# Tuning a minibinder against a DeoR-like sensor domain

The target was a DeoR-like transcriptional repressor C-terminal sensor domain-containing protein from Gammaproteobacteria.

Target sequence: MLKDAPCEVILLGGVYQKKSESMVGPLTRQCIQQVHFSKAFIGIDGWQPETGFTGRDMMRTDVVNAVLEKECEAIVLTDSSKFGAVHSYSIGPVERFNRVITDSKIRASDLMHLEQSKLTVHVVDI

Starting minibinder: MRILTEAEMEEILYRMAVRRFAEAQGVSDELLALFMEVIEEDRKKGRKPRPDLGDDLGVFLIDKN

This is the structural model for those sequences.
């Protein structure tokens, strides 16, 4: 039965989490090991220099961390409101990421700390 | 209504997937435009977005090929 899934159906194992509209759980993590990609664009819930990137949902954060274990370019895509926030679950480490894409409302201090972490930061004027 | 080519349909599906992911992150239209520019470089090299896989994971993925 599990071996019957055609590519276009793509049945990733795990639990469907309605609030994130995503598959989560240990089986989802296991399925990620079997797929390959060159880049992953990843959302975050918070960032501070002391804690790095963070998420507010344990199961979603674990899926993100499983993606980060893959050989790929990891790119944060987020609006600037997330900088300065801290949530319960760590995403990372910060050094695993290659780029951050955000908007010009990011505080100068946060931008400076991101750049000190050797991330390439792309800032869009808004 | 007119019949879309396969290429036109693929472009619409790509734009829908990009917008869906960007809206989930709460980003502005300006940030969405930069996001699309970044992806376009990979598309020109034949590395296509994988919304079929990334949507299930809550991320936006670009394949290796």
């Amino acid at each position: 039965m599990l071996k019957d899934a055609p590519c276009e159906v793509i049945l990733l194992g795990g639990v469907y989490q309605k609030k994130s509209e995503s598959m989560v759980g240990p089986l989802t993590r296991q399925c990620i090991q079997q797929v390959h990609f060159s880049k992953a664009f990843i959302g975050i819930d918070g960032w501070q220099p002391e804690t790095g990137f963070t998420g507010r949902d344990m199961m979603r954060t674990d899926v993100v961390n499983a993606v980060l274990e893959k050989e790929c370019e990891a790119i944060v895509l987020t609006d600037s409101s997330k900088f300065g926030a801290v949530h319960s679950y760590s995403i990372g480490p910060v050094e695993r990421f290659n780029r951050v894409i955000t908007d010009s409302k990011i505080r100068a201090s946060d931008l400076m700390h991101l750049e000190q972490s050797k991330l390439t930061v792309h800032v869009v004027d808004i | 209504m007119r019949i879309l080519t396969e290429a036109e349909m693929e472009e619409i599906l790509y734009r829908m997937a990009v917008r869906r992911f960007a809206e989930a992150q709460g980003v502005s239209d300006e940030l969405l435009a930069l996001f699309m520019e970044v992806i376009e470089e990979d598309r020109k090299k034949g590395r296509k977005p994988r919304p079929d896989l990334g949507d299930d994971l809550g991320v936006f993925l670009i394949d290796k090929n």

All structures and binding effects described here were computed rather than measured.

1. G26T+I62V made a much poorer predicted binder than the starting design, which remained the running best. Binder G26 had sat in a loop, just grazing target D79. I62, in the binder's strand, had formed backbone hydrogen bonds with target S38 and K39 and rested against K39 and F41. The variant could not be placed reliably. Threonine may have restricted the loop, or the shorter valine may have weakened the packing.

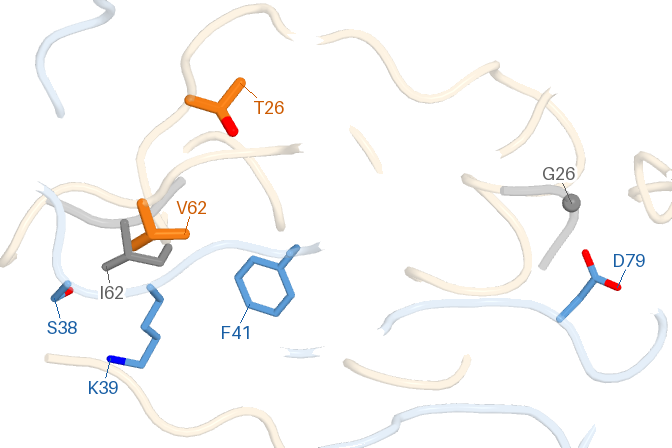
G26T and I62V near target S38, K39, F41 and D79, with old side chains in gray, new ones in orange and target residues in blue. In every panel, a dashed line is a polar contact in that particular model; the description keeps to bonds found in a majority of the models.

2. Q25E sharply decreased predicted affinity. Binder Q25, in the first helix, had hydrogen bonded through its backbone to target K82, and with glutamate there was no dependable binding mode. Glutamate keeps glutamine's shape but trades a neutral amide, which both donates and accepts hydrogen bonds, for a negative charge. That may be a poor fit so close to target D79.

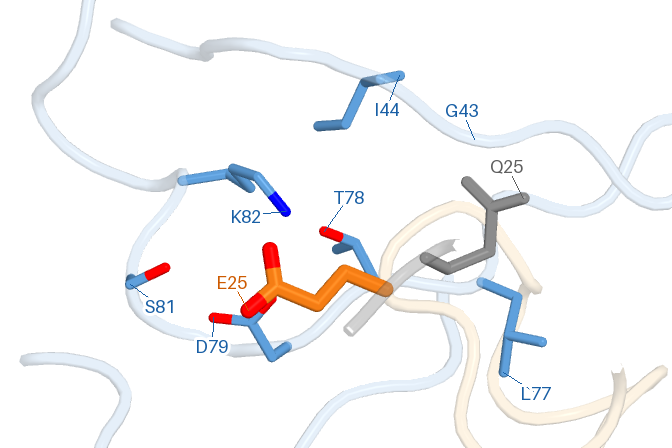
Q25E laid onto the earlier design's pose, with target G43, I44, L77, T78, D79, S81 and K82.

3. Q25H was also a far poorer predicted binder, again with no trustworthy placement. Histidine is usually uncharged, so negative charge alone could not account for both results at this position. Together they suggested that the site suits glutamine's combination of reach, flexibility and hydrogen bonding.

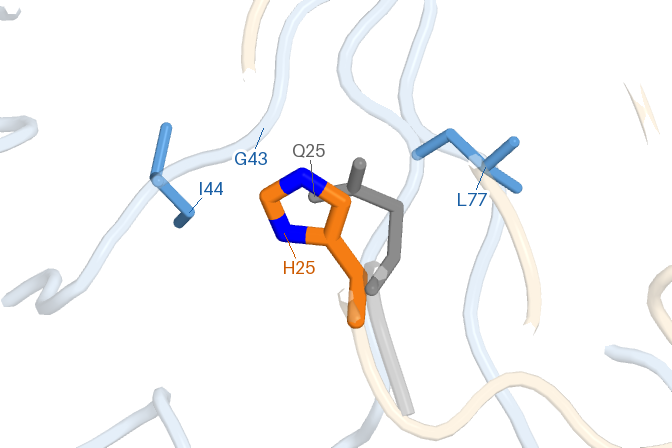
Q25H beside target G43, I44 and L77.

4. With V27L, predicted affinity increased greatly, and the variant became the running best. In the loop between the binder's helices, valine had touched only target T78, whereas leucine reached both T78 and L77. Binder L34 also picked up target H122, while binder L31 let go of L77. The longer side chain probably covered this hydrophobic patch on the target's sheet more effectively.

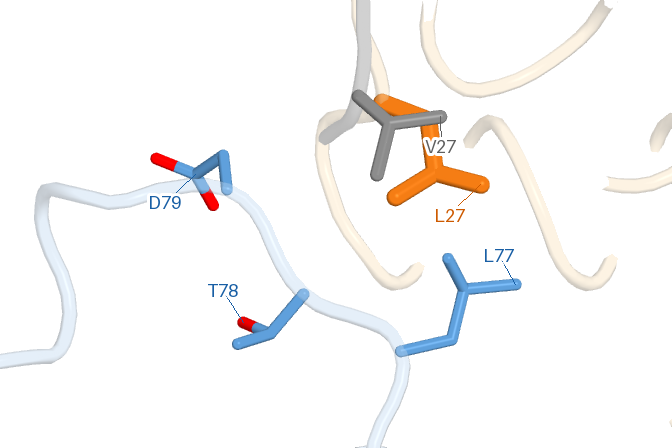
V27L next to target L77, T78 and D79.

5. D42M+L57Q gave a much poorer predicted binder than the running best. Binder D42, in the second helix, had formed a salt bridge with target K39, and binder L57, in the loop before the strand, had leaned on target V63. No reliable complex emerged. Methionine cannot pair with lysine's charge, which is a plausible cost, but its effect could not be separated from the glutamine's.

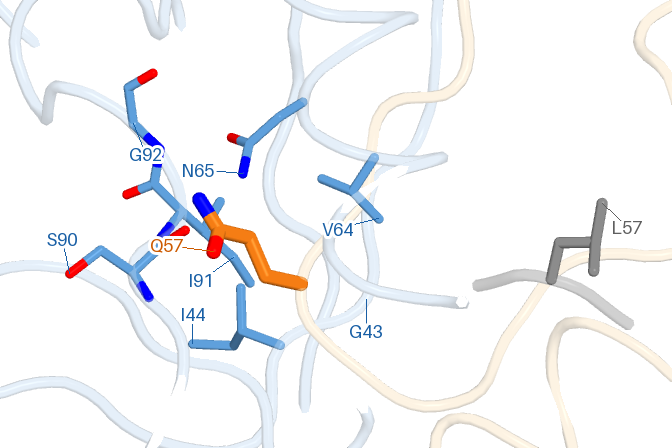
L57Q laid onto the earlier design's pose, with target G43, I44, V64, N65, S90, I91 and G92.

6. Predicted affinity fell steeply with L57M+G58I, and the binder's position became uncertain. Besides the contact between binder L57 and target V63, this pair put at risk a backbone hydrogen bond between binder G58 and target G43. Glycine allows a close approach and unusual backbone angles, so a bulky, branched isoleucine may have been hard to accommodate, though methionine could have contributed.

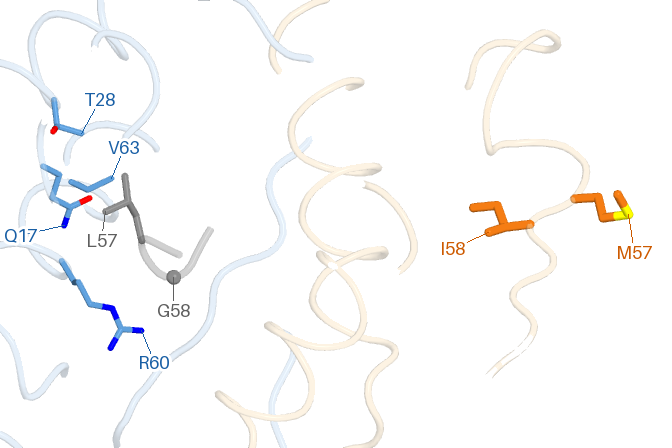
L57M and G58I laid onto the earlier design's pose, with target Q17, T28, R60 and V63.

7. D63T made a far poorer predicted binder. Just past the binder's strand, threonine kept aspartate's backbone hydrogen bond to target S38. Elsewhere, binder L27 lost target T78, and binder R47 came close to the similarly charged target K39. Removing a negative charge may have let those positive groups meet, but the local contacts did not explain so large a drop.

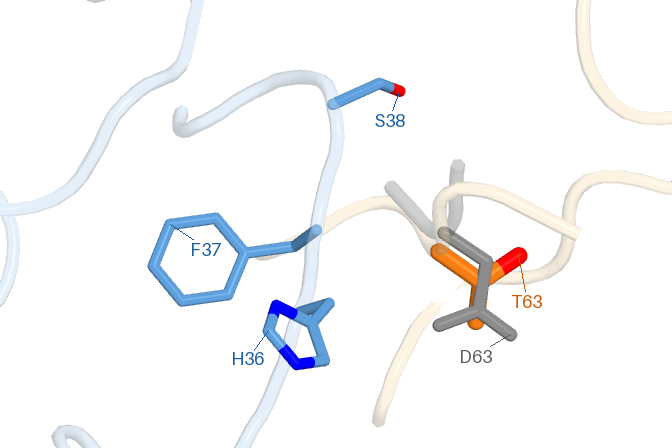
D63T alongside target H36, F37 and S38.

8. L57I+L61F decreased predicted affinity heavily and left no credible docking arrangement. Binder L57 had touched target V63, while L61 had pointed from the binder's strand toward target F37, A40 and V67. Both replacements were hydrophobic, so shape was the likelier problem: phenylalanine may have overfilled that pocket, or isoleucine's branching may have strained the loop.

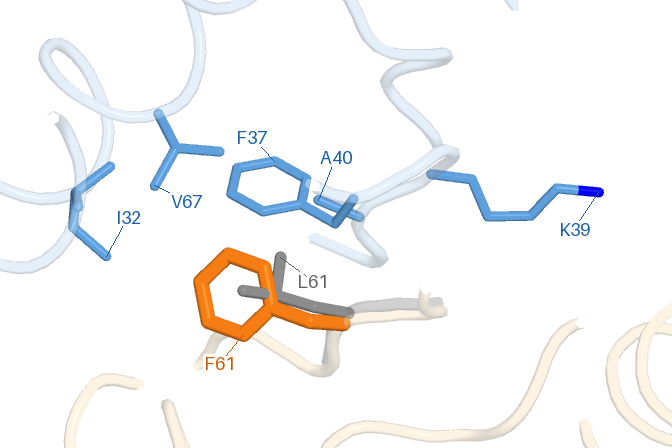
L61F among target I32, F37, K39, A40 and V67.

9. F21Y+F60Y was a much poorer predicted binder. In the binder's first helix, F21 had rested on target F41 and L77, and tyrosine exchanged that packing for a hydrogen bond to the backbone of F41. In the strand, Y60 preserved F60's backbone pairing and side-chain contact with the same target residue. The added hydroxyls may have been unwelcome on this hydrophobic surface, although neither was tested alone.

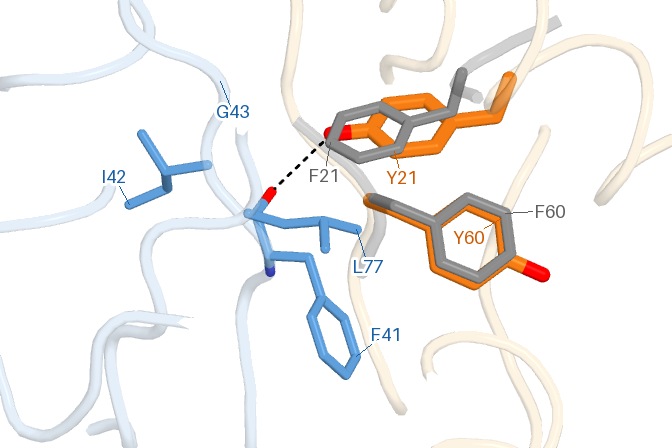
F21Y and F60Y around target F41, I42, G43 and L77.

10. M16R+L34F increased predicted affinity, and both substitutions joined V27L in the running best. Binder position 16 had no persistent target contact before or after. In the second helix, F34 met the same target residues as leucine had, I101, H122 and V124, while binder L31 lost I101. The broader ring may have covered this patch better, but an indirect benefit from arginine remained possible.

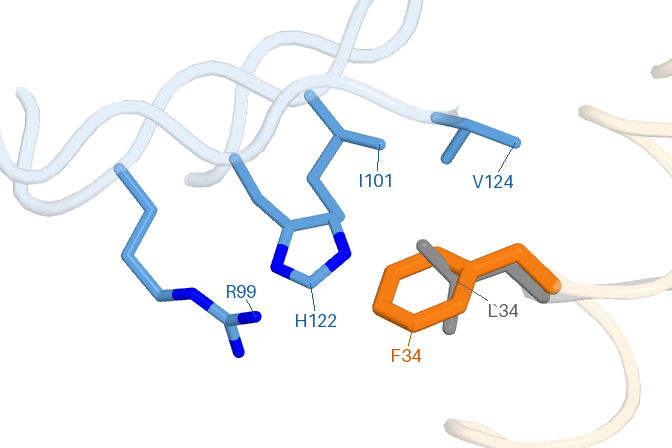
L34F facing target R99, I101, H122 and V124.

11. E30K+F60E produced a far poorer predicted binder that could not be positioned with confidence. Binder E30, in the second helix, had lain against target I126, and binder F60 had both paired with and packed against target F41. Putting a carboxylate against that aromatic ring was probably costly, though the charge reversal at position 30 may also have mattered.

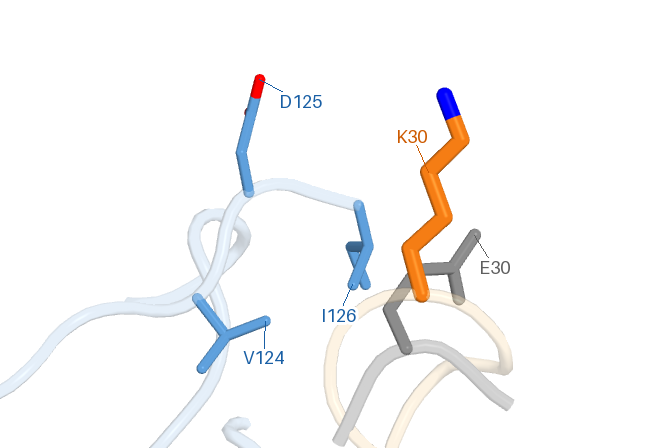
E30K laid onto the earlier design's pose, with target V124, D125 and I126.

12. Predicted affinity dropped sharply with F21I+L57I. Binder F21 had spanned target F41 and L77, and binder L57 had touched target V63, but the variant had no convincing bound arrangement. Isoleucine may have lacked the reach of the phenylalanine ring. However, L57I was also present in variant 8 and could have contributed to both losses.

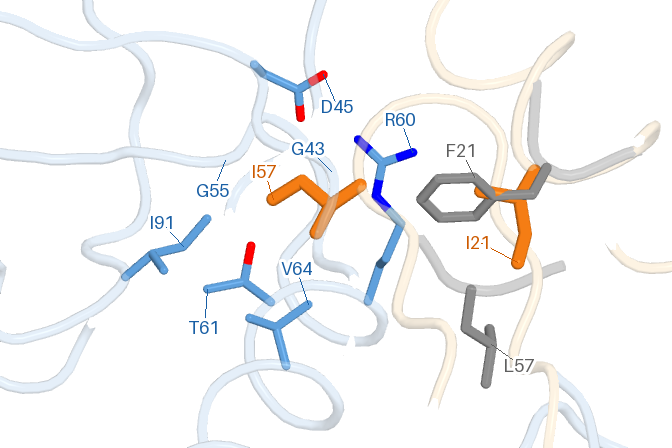
F21I and L57I laid onto the earlier design's pose, with target G43, D45, G55, R60, T61, V64 and I91.

13. M36L+L57N was a better predicted binder and became the running best. Binder position 36, in the second helix, made no lasting target contact with either side chain. Position 57 moved from target V63 to target L27. Binder F21 gained target I42 and G43, and binder Q25 gained a hydrogen bond to the backbone of target I44, while binder I39 lost target F41. Asparagine, which suits tight turns, may have helped the binder settle, but M36L could share the credit.

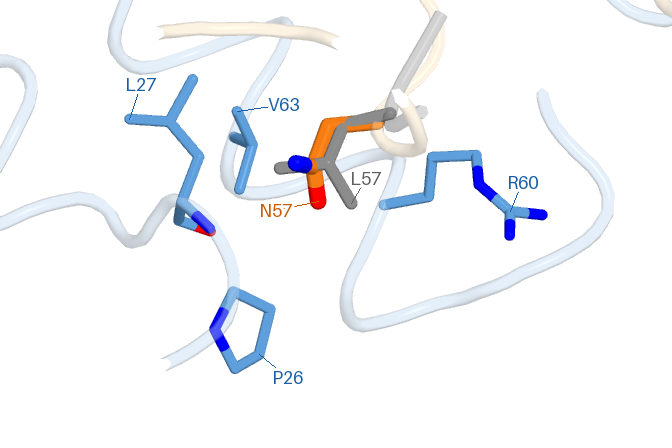
L57N near target P26, L27, R60 and V63.

14. N57K+F60Y greatly decreased predicted affinity. Binder K57 left target L27 for V63, and Y60 retained the contacts with target F41. Binder V59 gained target V67, but binder F21 lost target G43, and binder Q25 lost its packing and hydrogen bond with target T78. Lysine may have been repelled by nearby target R60, while the recurrence of F60Y from variant 9 also cast suspicion on the tyrosine.

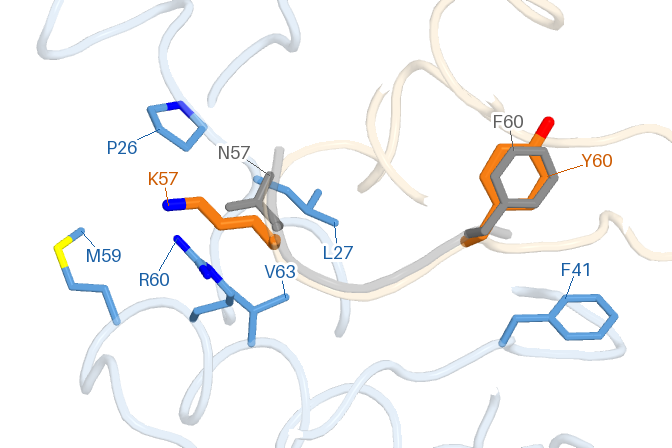
N57K and F60Y with target P26, L27, F41, M59, R60 and V63.

15. F34W+K64I made a poorer predicted binder. Tryptophan kept target I101 and V124, gave up H122 and extended to F41 and L77, while binder V38 lost its contact with target F41. Near the binder's C terminus, I64 kept lysine's contacts with target H36 and F37 but not S38. The larger ring may have displaced a useful neighbor, or the shorter tail residue may have been responsible.

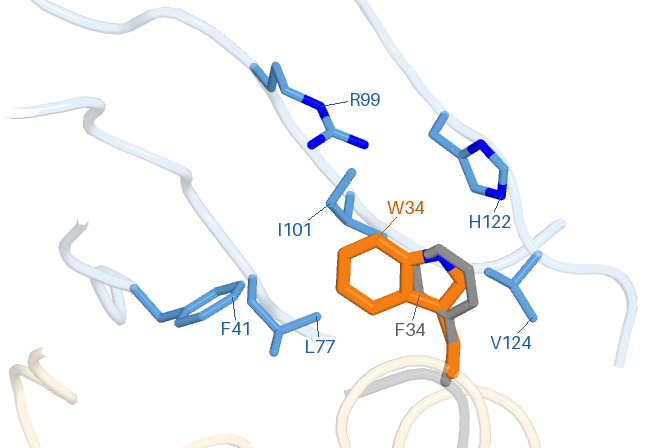
F34W against target F41, L77, R99, I101, H122 and V124.

16. With F60L+D63A, predicted affinity decreased steeply. Binder L60 still paired with and touched target F41, and A63 kept the backbone hydrogen bond to target S38, but the binder shifted as a whole. Its F21 and Q25 lost target G43, and Q25 lost its bond to target I44, although binder I39 regained F41. As with D63T, binder R47 approached target K39, hinting that the aspartate helped balance charge. The smaller side chain at position 60 may have added to the loss.

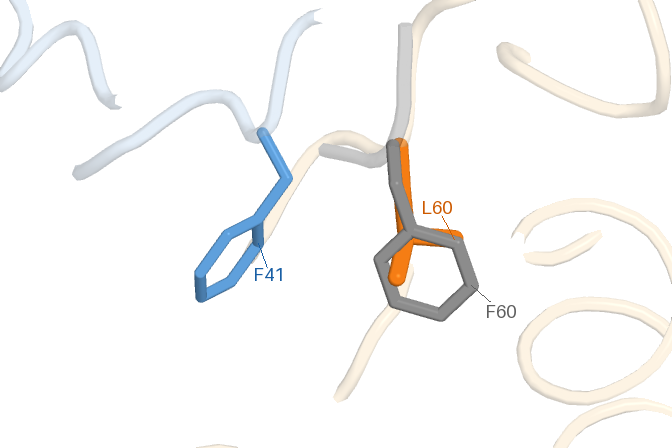
F60L beside target F41.

17. S28M was a poorer predicted binder. In the loop between the binder's helices, serine had only brushed target I126. Methionine packed against target D79, D103 and I126 and formed a backbone hydrogen bond to D79, while binder I39 and V59 gained target F41 and V67, respectively. However, binder F21 lost target I42, G43 and L77. New contacts at the rim seemed not to repay a loosening at the center.

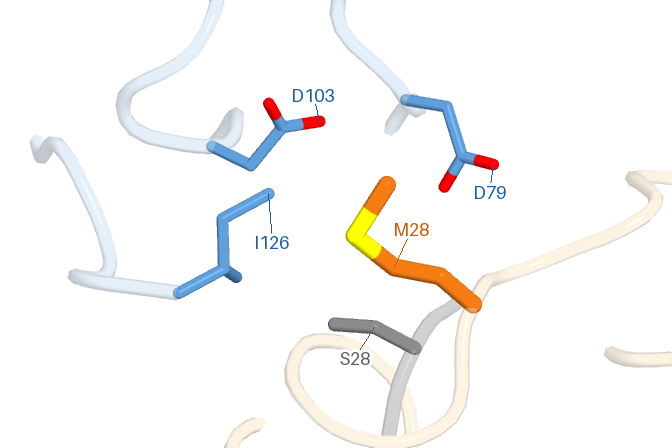
S28M with target D79, D103 and I126.

18. L13F decreased predicted affinity. In the binder's first helix, leucine had made glancing contact with target L12, and phenylalanine found no consistent partner. Farther along, binder F21 lost target G43, and binder Q25 lost its hydrogen bonds to target I44 and T78. The bulkier ring may have nudged the helix, so that the cost appeared away from the substitution.

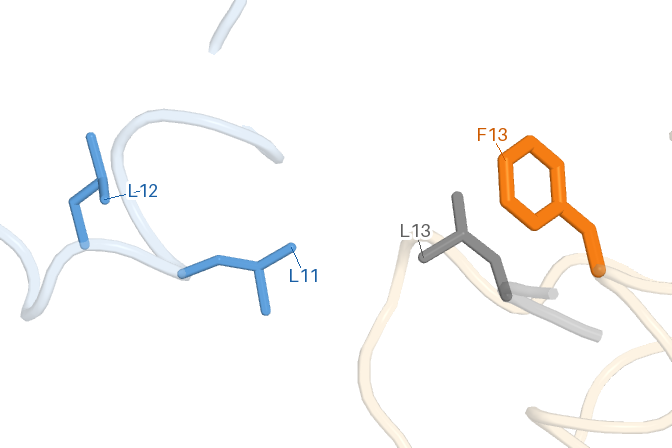
L13F near target L11 and L12.

19. E30M+I62S gave a much poorer predicted binder with no well-defined placement. Binder E30 had touched target I126, and binder I62 had secured the strand at target S38, K39 and F41. Serine can make the same backbone bonds, but it offers little packing and favors strands less than isoleucine does. That made it a plausible cause, though neither substitution was isolated.

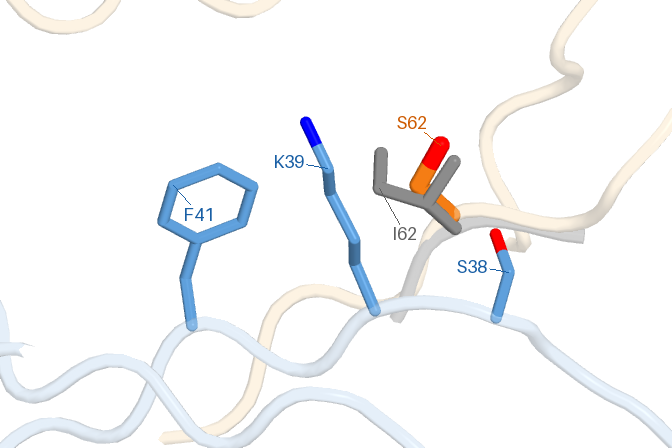
I62S next to target S38, K39 and F41.

The best design overall was variant 13, carrying M16R+V27L+L34F+M36L+L57N. It was a far better predicted binder than the starting design, with a confidently modelled interface.

Final sequence: MRILTEAEMEEILYRRAVRRFAEAQGLSDELLAFFLEVIEEDRKKGRKPRPDLGDDNGVFLIDKN

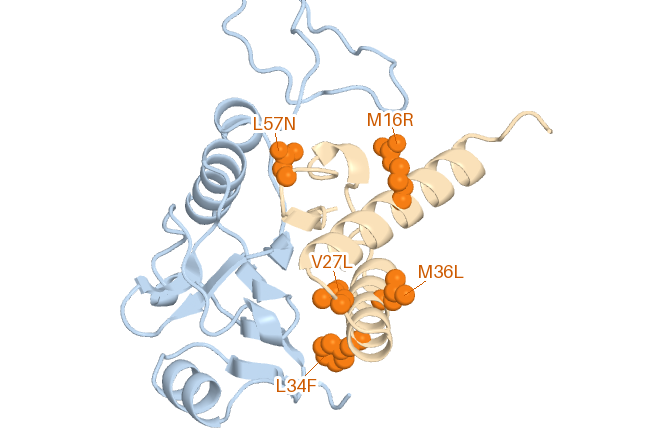
The final complex, with the target in pale blue, the binder in pale orange and the side chains that differ from the start as orange spheres.

For this target, the predictions favored a binder that paired its backbone, from G58 to I62, with the target strand running from S38 to G43. They favored keeping glycine at binder position 58, phenylalanine at 60, leucine at 61 for the pocket at target F37, A40 and V67, and isoleucine at 62. A compact asparagine at 57 was part of the best combination. These positions were changed only in pairs, so the individual preferences remained tentative.

The predictions also favored hydrophobic cover for the target's sheet, with binder F21, F35 and V38 gathered around target F41, and F34 over target I101, H122 and V124. Leucine at binder position 27, reaching target L77 and T78, was the clearest single gain. Among polar residues, they favored glutamine at 25 for hydrogen bonds to target I44 and T78, aspartate at 63 and, less certainly, aspartate at 42 opposite target K39.

The changes to avoid, by these predictions, were replacing binder Q25 or D63, adding polar groups against target F41, trimming the strand's hydrophobic side chains, and adding bulk at binder positions 13 or 28, where it came with lost contacts at F21.